# Designing a minibinder for methylated-DNA--protein-cysteine methyltransferase

Target sequence: MKKVFFYDTAIGRIGIAENGAGITDLFFDEVDMPKGSVLEETELLKETAKQLKEYLEGERKNFELLLCSEGTKFQKKVWEALESIPYGETRTYKQIAEQIGNPKACRAVGMANNKNPISIIIPCHRVIGSNGRLVGYGGGIEMKKKLIDIENQPSKMSQI

Starting binder: SLEESFKVIDRVLKEEASDFSPKQRKDYYRLMRENLRIMKGKMSLEAVELAAEGAIKFVRKNN

Structure prediction before any mutation:
């Protein structure tokens, strides 16, 4: 049974879910709330929200959270590859497909990227089109731009 | 119990990450202790096992 709570952040109201072992979902719209979940703020959700707010303020580059993503074996391979993308860097869908050993699976990688259950923490916003084009994102293209911009703000992090 | 939780933590490390360096093992145990602390020791052994598998993935990704 998942436990969910909502937090007001600089990028709007965010829902976060956990299953007693790790974070399972991070979503921007209440329609994405996991079915059968209960509304309950846990200590893990509080810690997750704290780290998320630190990231949004440019004070945190890496999340130290245990994740329990749910999905197909292929989806999990893609999401794990996304987690390897360093803060402030991007990859193309083709690069991710090559990384997971299936270089012809770009479309399927894009579909898995869009199905990311734990937005931001699994950094699907760091994957872009081969021409640098921003395509597809569960929170919308404007959210993707905002997250990329946060990560490209050197004056808030590494410039001090 | 905490003792039973650490038996699971030790077993998962031996079974799935016997290749970890001393630093990776230290990071793994640090993450598991922090997770148990955040959860106030109220994790089922099944949840501990899932968390341990997640901690291994976290350590591999960041090292």
């Amino acid at each position: 049974m998942k436990k969910v709570f909502f937090y007001d952040t600089a990028i709007g109201r965010i829902g976060i879910a956990e299953n007693g072992a790790g974070i399972t979902d991070l979503f921007f719209d209440e329609v994405d709330m996991p079915k059968g979940s209960v509304l309950e703020e846990t200590e893990l959700l509080k810690e997750t929200a704290k780290q998320l707010k630190e990231y949004l303020e440019g004070e945190r580059k890496n999340f130290e959270l245990l994740l329990c993503s749910e999905g197909t074996k292929f989806q999990k391979k893609v999401w794990e590859a996304l987690e390897s993308i360093p803060y402030g860097e991007t990859r193309t869908y083709k690069q991710i497909a090559e990384q997971i050993g299936n270089p012809k699976a770009c479309r399927a990688v894009g579909m898995a990227n869009n199905k990311n259950p734990i937005s931001i923490i699994i950094p699907c916003h760091r994957v872009i089109g081969s021409n640098g084009r921003l395509v597809g994102y569960g929170g919308g293209i404007e959210m993707k731009k905002k997250l990329i911009d946060i990560e490209n703000q050197p004056s808030k992090m590494s410039q001090i | 119990s905490l003792e039973e939780s650490f038996k699971v933590i030790d077993r998962v490390l031996k079974e799935e990450a016997s290749d970890f360096s001393p630093k990776q093992r230290k990071d793994y145990y640090r993450l598991m202790r922090e997770n148990l602390r955040i959860m106030k020791g109220k994790m089922s052994l099944e949840a501990v096992e899932l968390a341990a598998e997640g901690a291994i993935k976290f350590v591999r990704k960041n090292n």

All structures and binding effects described here are computed predictions, not experimental measurements.

## Binder helix 3 and its neighbours

Q: Does mutating the binder's alanine 55 to leucine and phenylalanine 58 to tyrosine improve the predicted fit to the target?

A: No, predicted binding worsens against the reference, the best design so far, which is here the starting binder. Both helix 3 side chains grow, but neither design can be placed reliably on the target, so contacts cannot explain the loss.

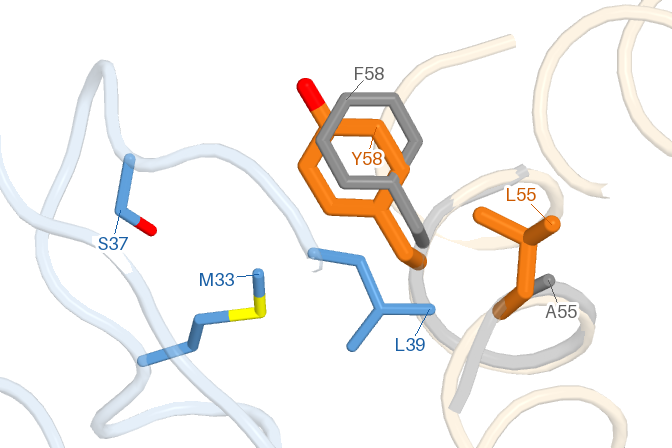
Alanine 55 to leucine and phenylalanine 58 to tyrosine, with the old binder overlaid on the new pose, old side chains gray, new ones orange, and target Met33, Ser37 and Leu39 blue. These views use one predicted model apiece and draw its polar contacts as dashes; the text counts only contacts that most of the models share.

Q: What affinity change is expected from binder asparagine 35 to aspartate with lysine 61 to arginine?

A: A decrease. Helix 2 gains a negative charge while helix 3 keeps a positive one. The pose remains uncertain, and neither mutation can be singled out.

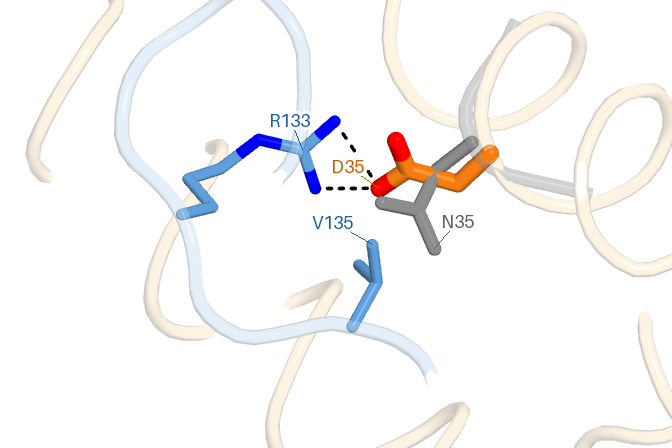
Asparagine 35 to aspartate near target Arg133 and Val135, with the old binder overlaid on the new pose.

Q: Is modelled binding diminished by binder lysine 40 to arginine with alanine 47 to leucine?

A: Yes, it is diminished. The loop keeps its charge and helix 3 gains hydrophobic bulk, but no dependable contacts show why this hurts.

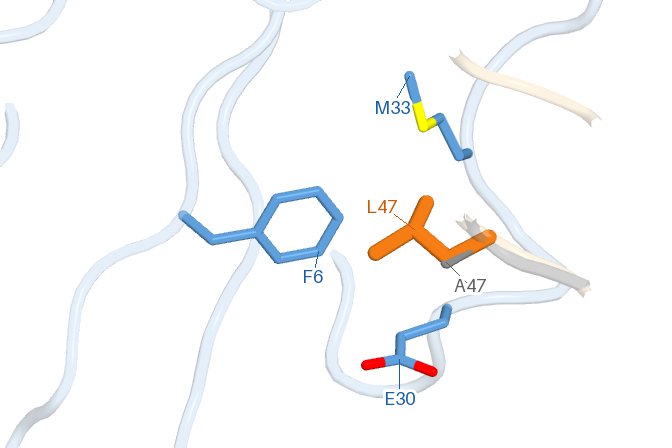
Alanine 47 to leucine near target Phe6, Glu30 and Met33, with the old binder overlaid on the new pose.

Q: Does binder alanine 51 to valine with phenylalanine 58 to lysine improve modelled complementarity?

A: No, computed binding weakens. Helix 3 gains a branched side chain and trades an aromatic ring for a charge, and its placement stays unresolved.

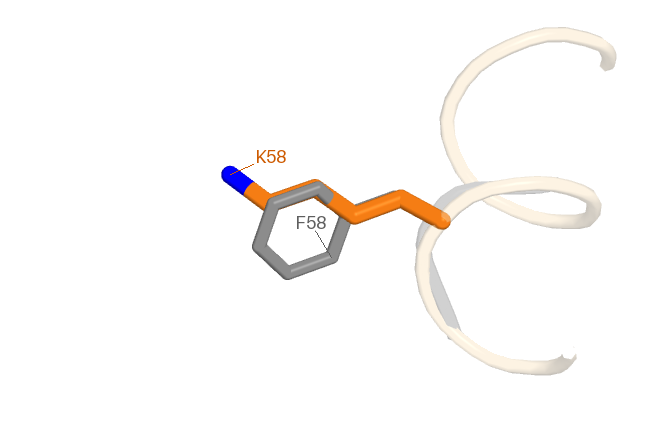
Phenylalanine 58 to lysine, with the old binder overlaid on the new pose and no target residue near enough to draw.

## The binder's loop and flanking helices

Q: How is affinity expected to respond to binder methionine 39 to leucine with methionine 43 to alanine?

A: It falls in the model. Helix 2 and the loop each lose a long, flexible side chain, though without a trustworthy pose the cause is unclear.

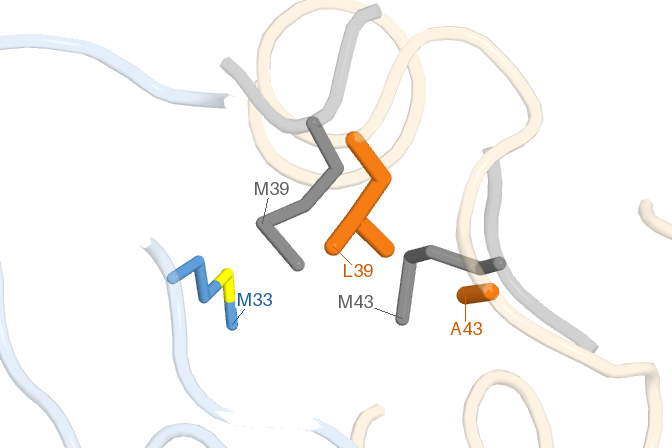
Methionine 39 to leucine and methionine 43 to alanine near target Met33, with the old binder overlaid on the new pose.

Q: Does binder asparagine 35 to threonine with phenylalanine 58 to tryptophan diminish predicted binding?

A: No, it stays about the same. Position 35 remains polar and position 58 aromatic, which may explain the tolerance. The pose is still doubtful, and the reference stands.

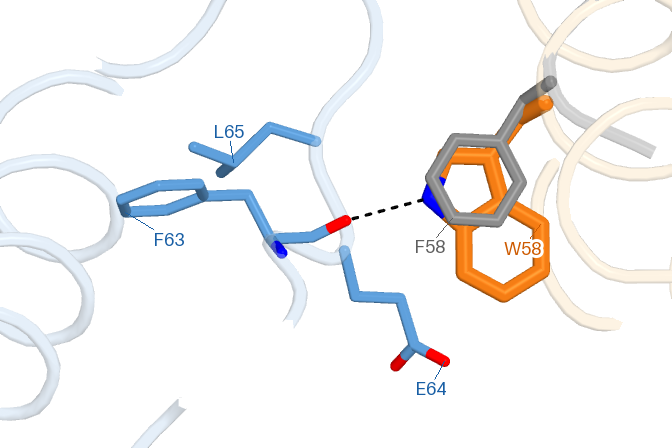
Phenylalanine 58 to tryptophan near target Phe63, Glu64 and Leu65.

Q: Is the computed fit improved by binder methionine 39 to serine with lysine 40 to tyrosine?

A: No, predicted binding worsens. Helix 2 loses hydrophobic surface and the loop loses a positive charge, but neither loss can be tied to a reliable contact.

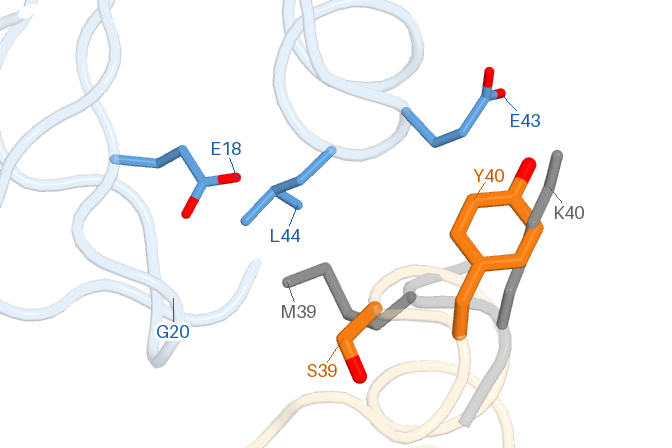
Methionine 39 to serine and lysine 40 to tyrosine near target Glu18, Gly20, Glu43 and Leu44.

## Along binder helices 2 and 3

Q: What is the expected affinity change for binder isoleucine 38 to valine with phenylalanine 58 to leucine?

A: A decrease. Both side chains shrink and may offer less packing surface, although the pose is too uncertain to confirm this.

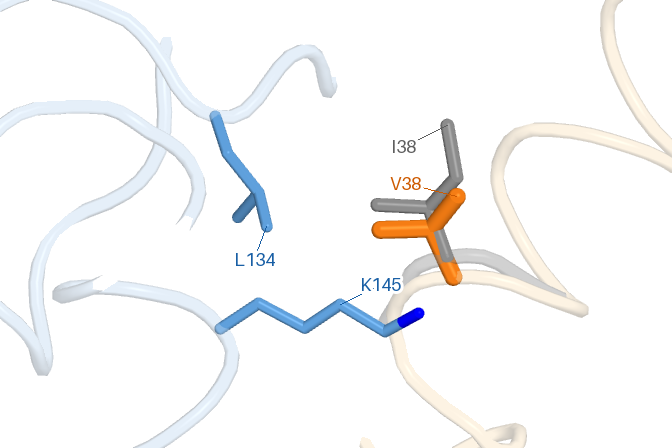
Isoleucine 38 to valine near target Leu134 and Lys145, with the old binder overlaid on the new pose.

Q: Is predicted binding diminished by binder glycine 54 to serine with lysine 61 to arginine?

A: No, it is greatly enhanced, and this variant becomes the reference. The binder now has a well-defined pose. On helix 3, Ser54 hydrogen-bonds to the backbone of target Leu67, while Arg61 lies against target Glu83 and forms a salt bridge with it.

Serine supplies a hydroxyl that glycine lacks and may also steady the helix. Arg61 appears earlier in a losing pair with Asp35, so it does not guarantee a gain, and neither mutation is tested alone.

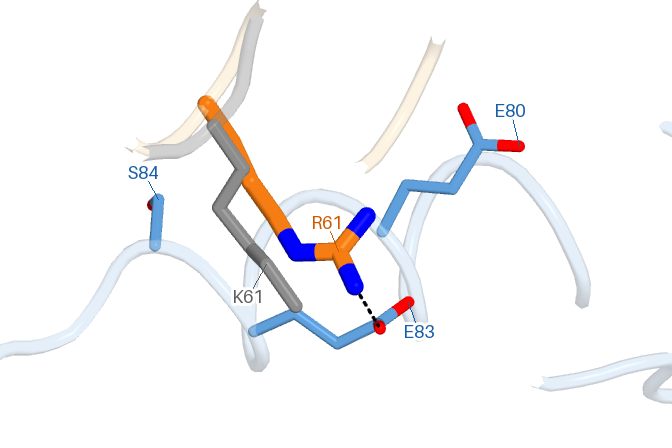
Lysine 61 to arginine near target Glu80, Glu83 and Ser84.

Q: Does binder isoleucine 38 to methionine with alanine 55 to aspartate improve modelled complementarity?

A: No, predicted binding worsens sharply and the pose becomes unreliable. In the reference, binder Ile38 nestles against target Glu43, Leu44 and Glu47, and binder Ala55 touches target Leu66. Aspartate would put a charge against that leucine, while flexible methionine may fit less snugly than isoleucine.

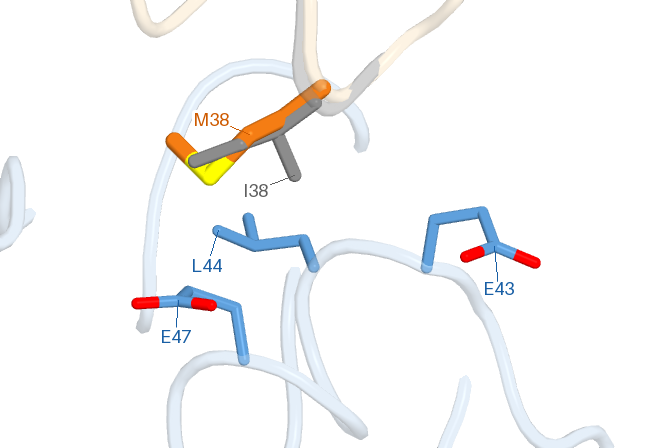
Isoleucine 38 to methionine near target Glu43, Leu44 and Glu47, with the variant overlaid on the earlier pose.

Q: What affinity change is expected from binder isoleucine 38 to valine with lysine 40 to arginine?

A: A large decrease. Binder Val38 still meets target Leu44 and Glu47 but no longer reaches Glu43. In the binder's loop, Arg40 keeps lysine's contact with that glutamate and adds a salt bridge. The bridge may not repay the lost packing, but both mutations also appear in earlier losing pairs, so either could be responsible.

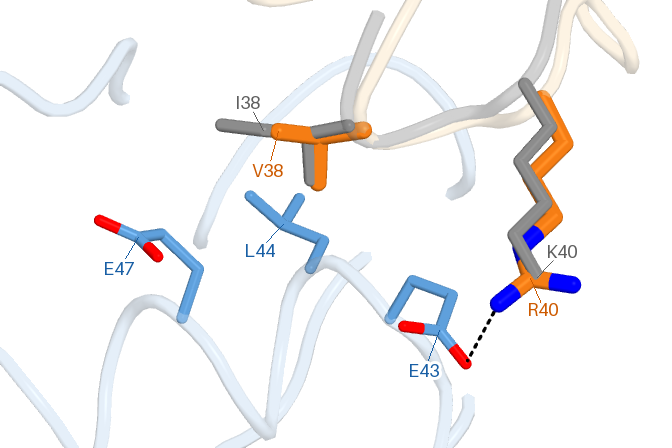
Isoleucine 38 to valine and lysine 40 to arginine near target Glu43, Leu44 and Glu47.

Q: Is computed binding diminished by binder leucine 50 to arginine with phenylalanine 58 to serine?

A: Yes, severely, and the placement becomes uncertain. On the reference's helix 3, Leu50 rests on target Ala21 and Phe58 on target Glu64. Charged arginine probably suits alanine's methyl group poorly, and serine cannot supply a ring's broad surface.

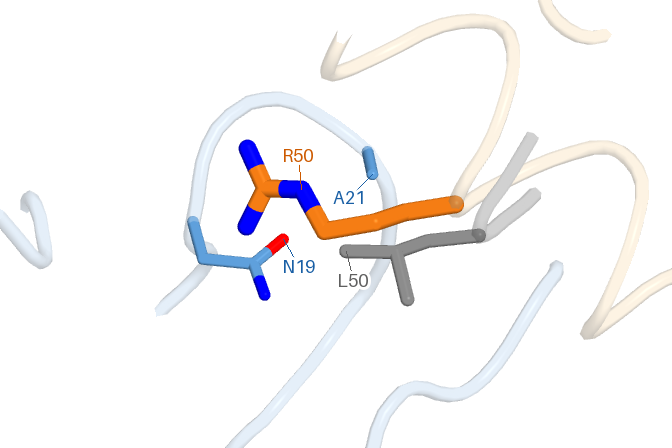
Leucine 50 to arginine near target Asn19 and Ala21.

## Binder helix 2 and its neighbours

Q: Does binder leucine 31 to threonine with phenylalanine 58 to leucine improve the predicted fit?

A: No, modelled binding is far weaker, with no dependable pose. Binder Leu31 only grazes target Glu64, whereas Phe58 lies against it. Losing the ring is a plausible cause, though threonine could also unsettle helix 2.

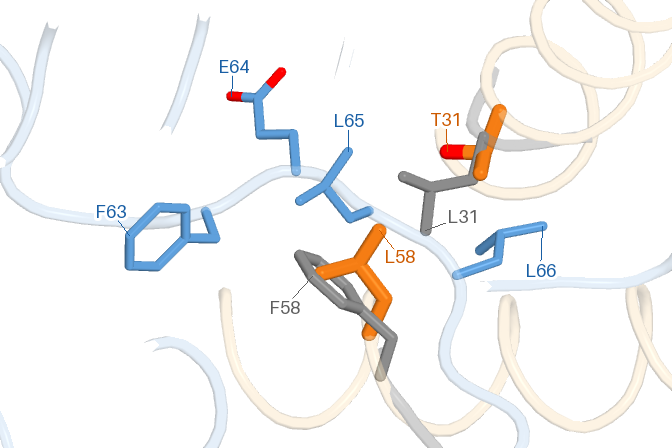
Leucine 31 to threonine and phenylalanine 58 to leucine near target Phe63, Glu64, Leu65 and Leu66.

Q: What is the expected effect on affinity of binder isoleucine 38 to asparagine with arginine 61 to glutamate?

A: A steep drop, and the pose loses definition. Asparagine puts a polar amide where isoleucine meets target Leu44 and the nearby glutamates. Binder Glu61 replaces the salt-bridge partner of target Glu83 with a like charge, which probably repels it.

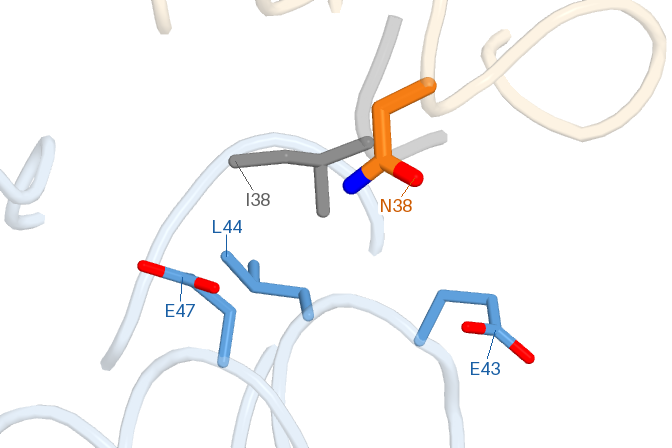
Isoleucine 38 to asparagine near target Glu43, Leu44 and Glu47, with the variant overlaid on the earlier pose.

Q: Does binder leucine 31 to tyrosine with methionine 39 to proline diminish modelled binding?

A: Yes, greatly, leaving no reliable placement. Binder Leu31 has little contact to lose, but Met39 sits against target Gly20, Ala21 and Leu44. Proline lacks methionine's reach and cannot donate a backbone hydrogen bond, so it may both remove packing and distort helix 2. The bulkier tyrosine could contribute too.

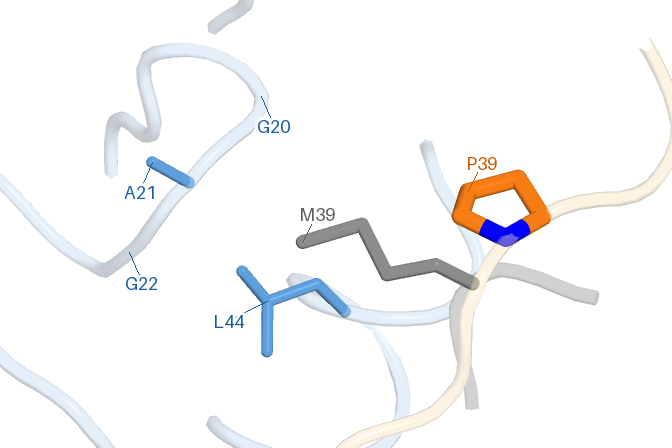
Methionine 39 to proline near target Gly20, Ala21, Gly22 and Leu44, with the variant overlaid on the earlier pose.

Q: Does binder asparagine 35 to histidine with serine 54 to leucine improve computed complementarity?

A: Yes, predicted binding improves, and this variant becomes the reference. Binder His35 keeps asparagine's contact with target Leu66, reaches target Leu44 and hydrogen-bonds to the backbone of target Ala21. Binder Leu54 gives up serine's hydrogen bond but presses against target Leu66, Leu67 and Cys68, and binder Leu50 now touches that cysteine too. Broader packing and the new hydrogen bond plausibly outweigh the bond lost, though each mutation's share is unknown.

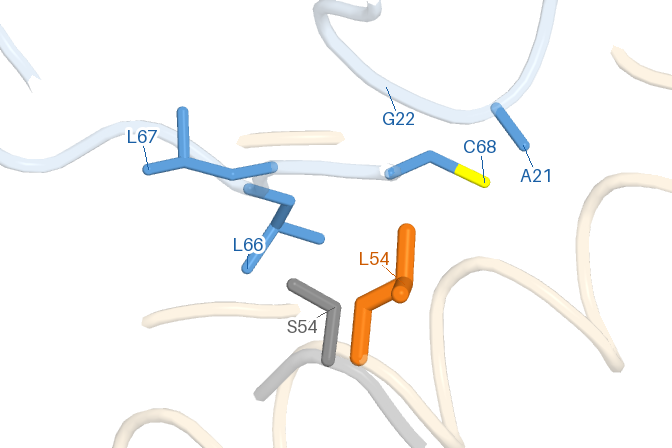
Serine 54 to leucine near target Ala21, Gly22, Leu66, Leu67 and Cys68.

## The whole interface

The best design overall: SLEESFKVIDRVLKEEASDFSPKQRKDYYRLMREHLRIMKGKMSLEAVELAAELAIKFVRRNN

It carries asparagine 35 to histidine, glycine 54 to leucine and lysine 61 to arginine. It is predicted to bind far better than the starting binder, with a confidently modelled interface.

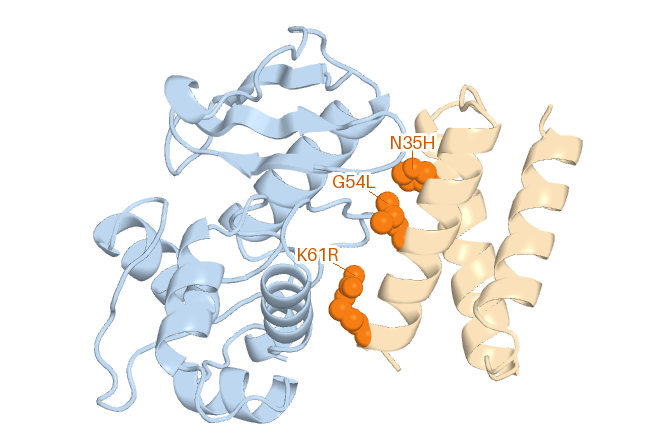
The final complex, with the target pale blue, the binder pale orange and side chains that differ from the start as orange spheres.

Because mutations come in pairs, preferences at single positions are inferences. The predictions favor hydrophobic packing around target Ala21, Leu44 and Leu66 to Cys68. The binder supplies it with Ile38 and Met39 on helix 2 and Leu50, Leu54 and small Ala55 on helix 3, while His35 offers a ring that both packs and hydrogen-bonds.

Around this patch, the favored design meets target glutamates mostly with positive side chains. Binder Arg30 and Arg61 form salt bridges with target Glu64 and Glu83 respectively, and binder Lys40 rests against target Glu43. An aromatic ring at binder position 58 appears to suit the surface of target Glu64.

The predictions argue against charges at binder positions 50 and 55, an acid at 61, proline at 39, smaller or more flexible replacements for Ile38, and loss of the ring at 58.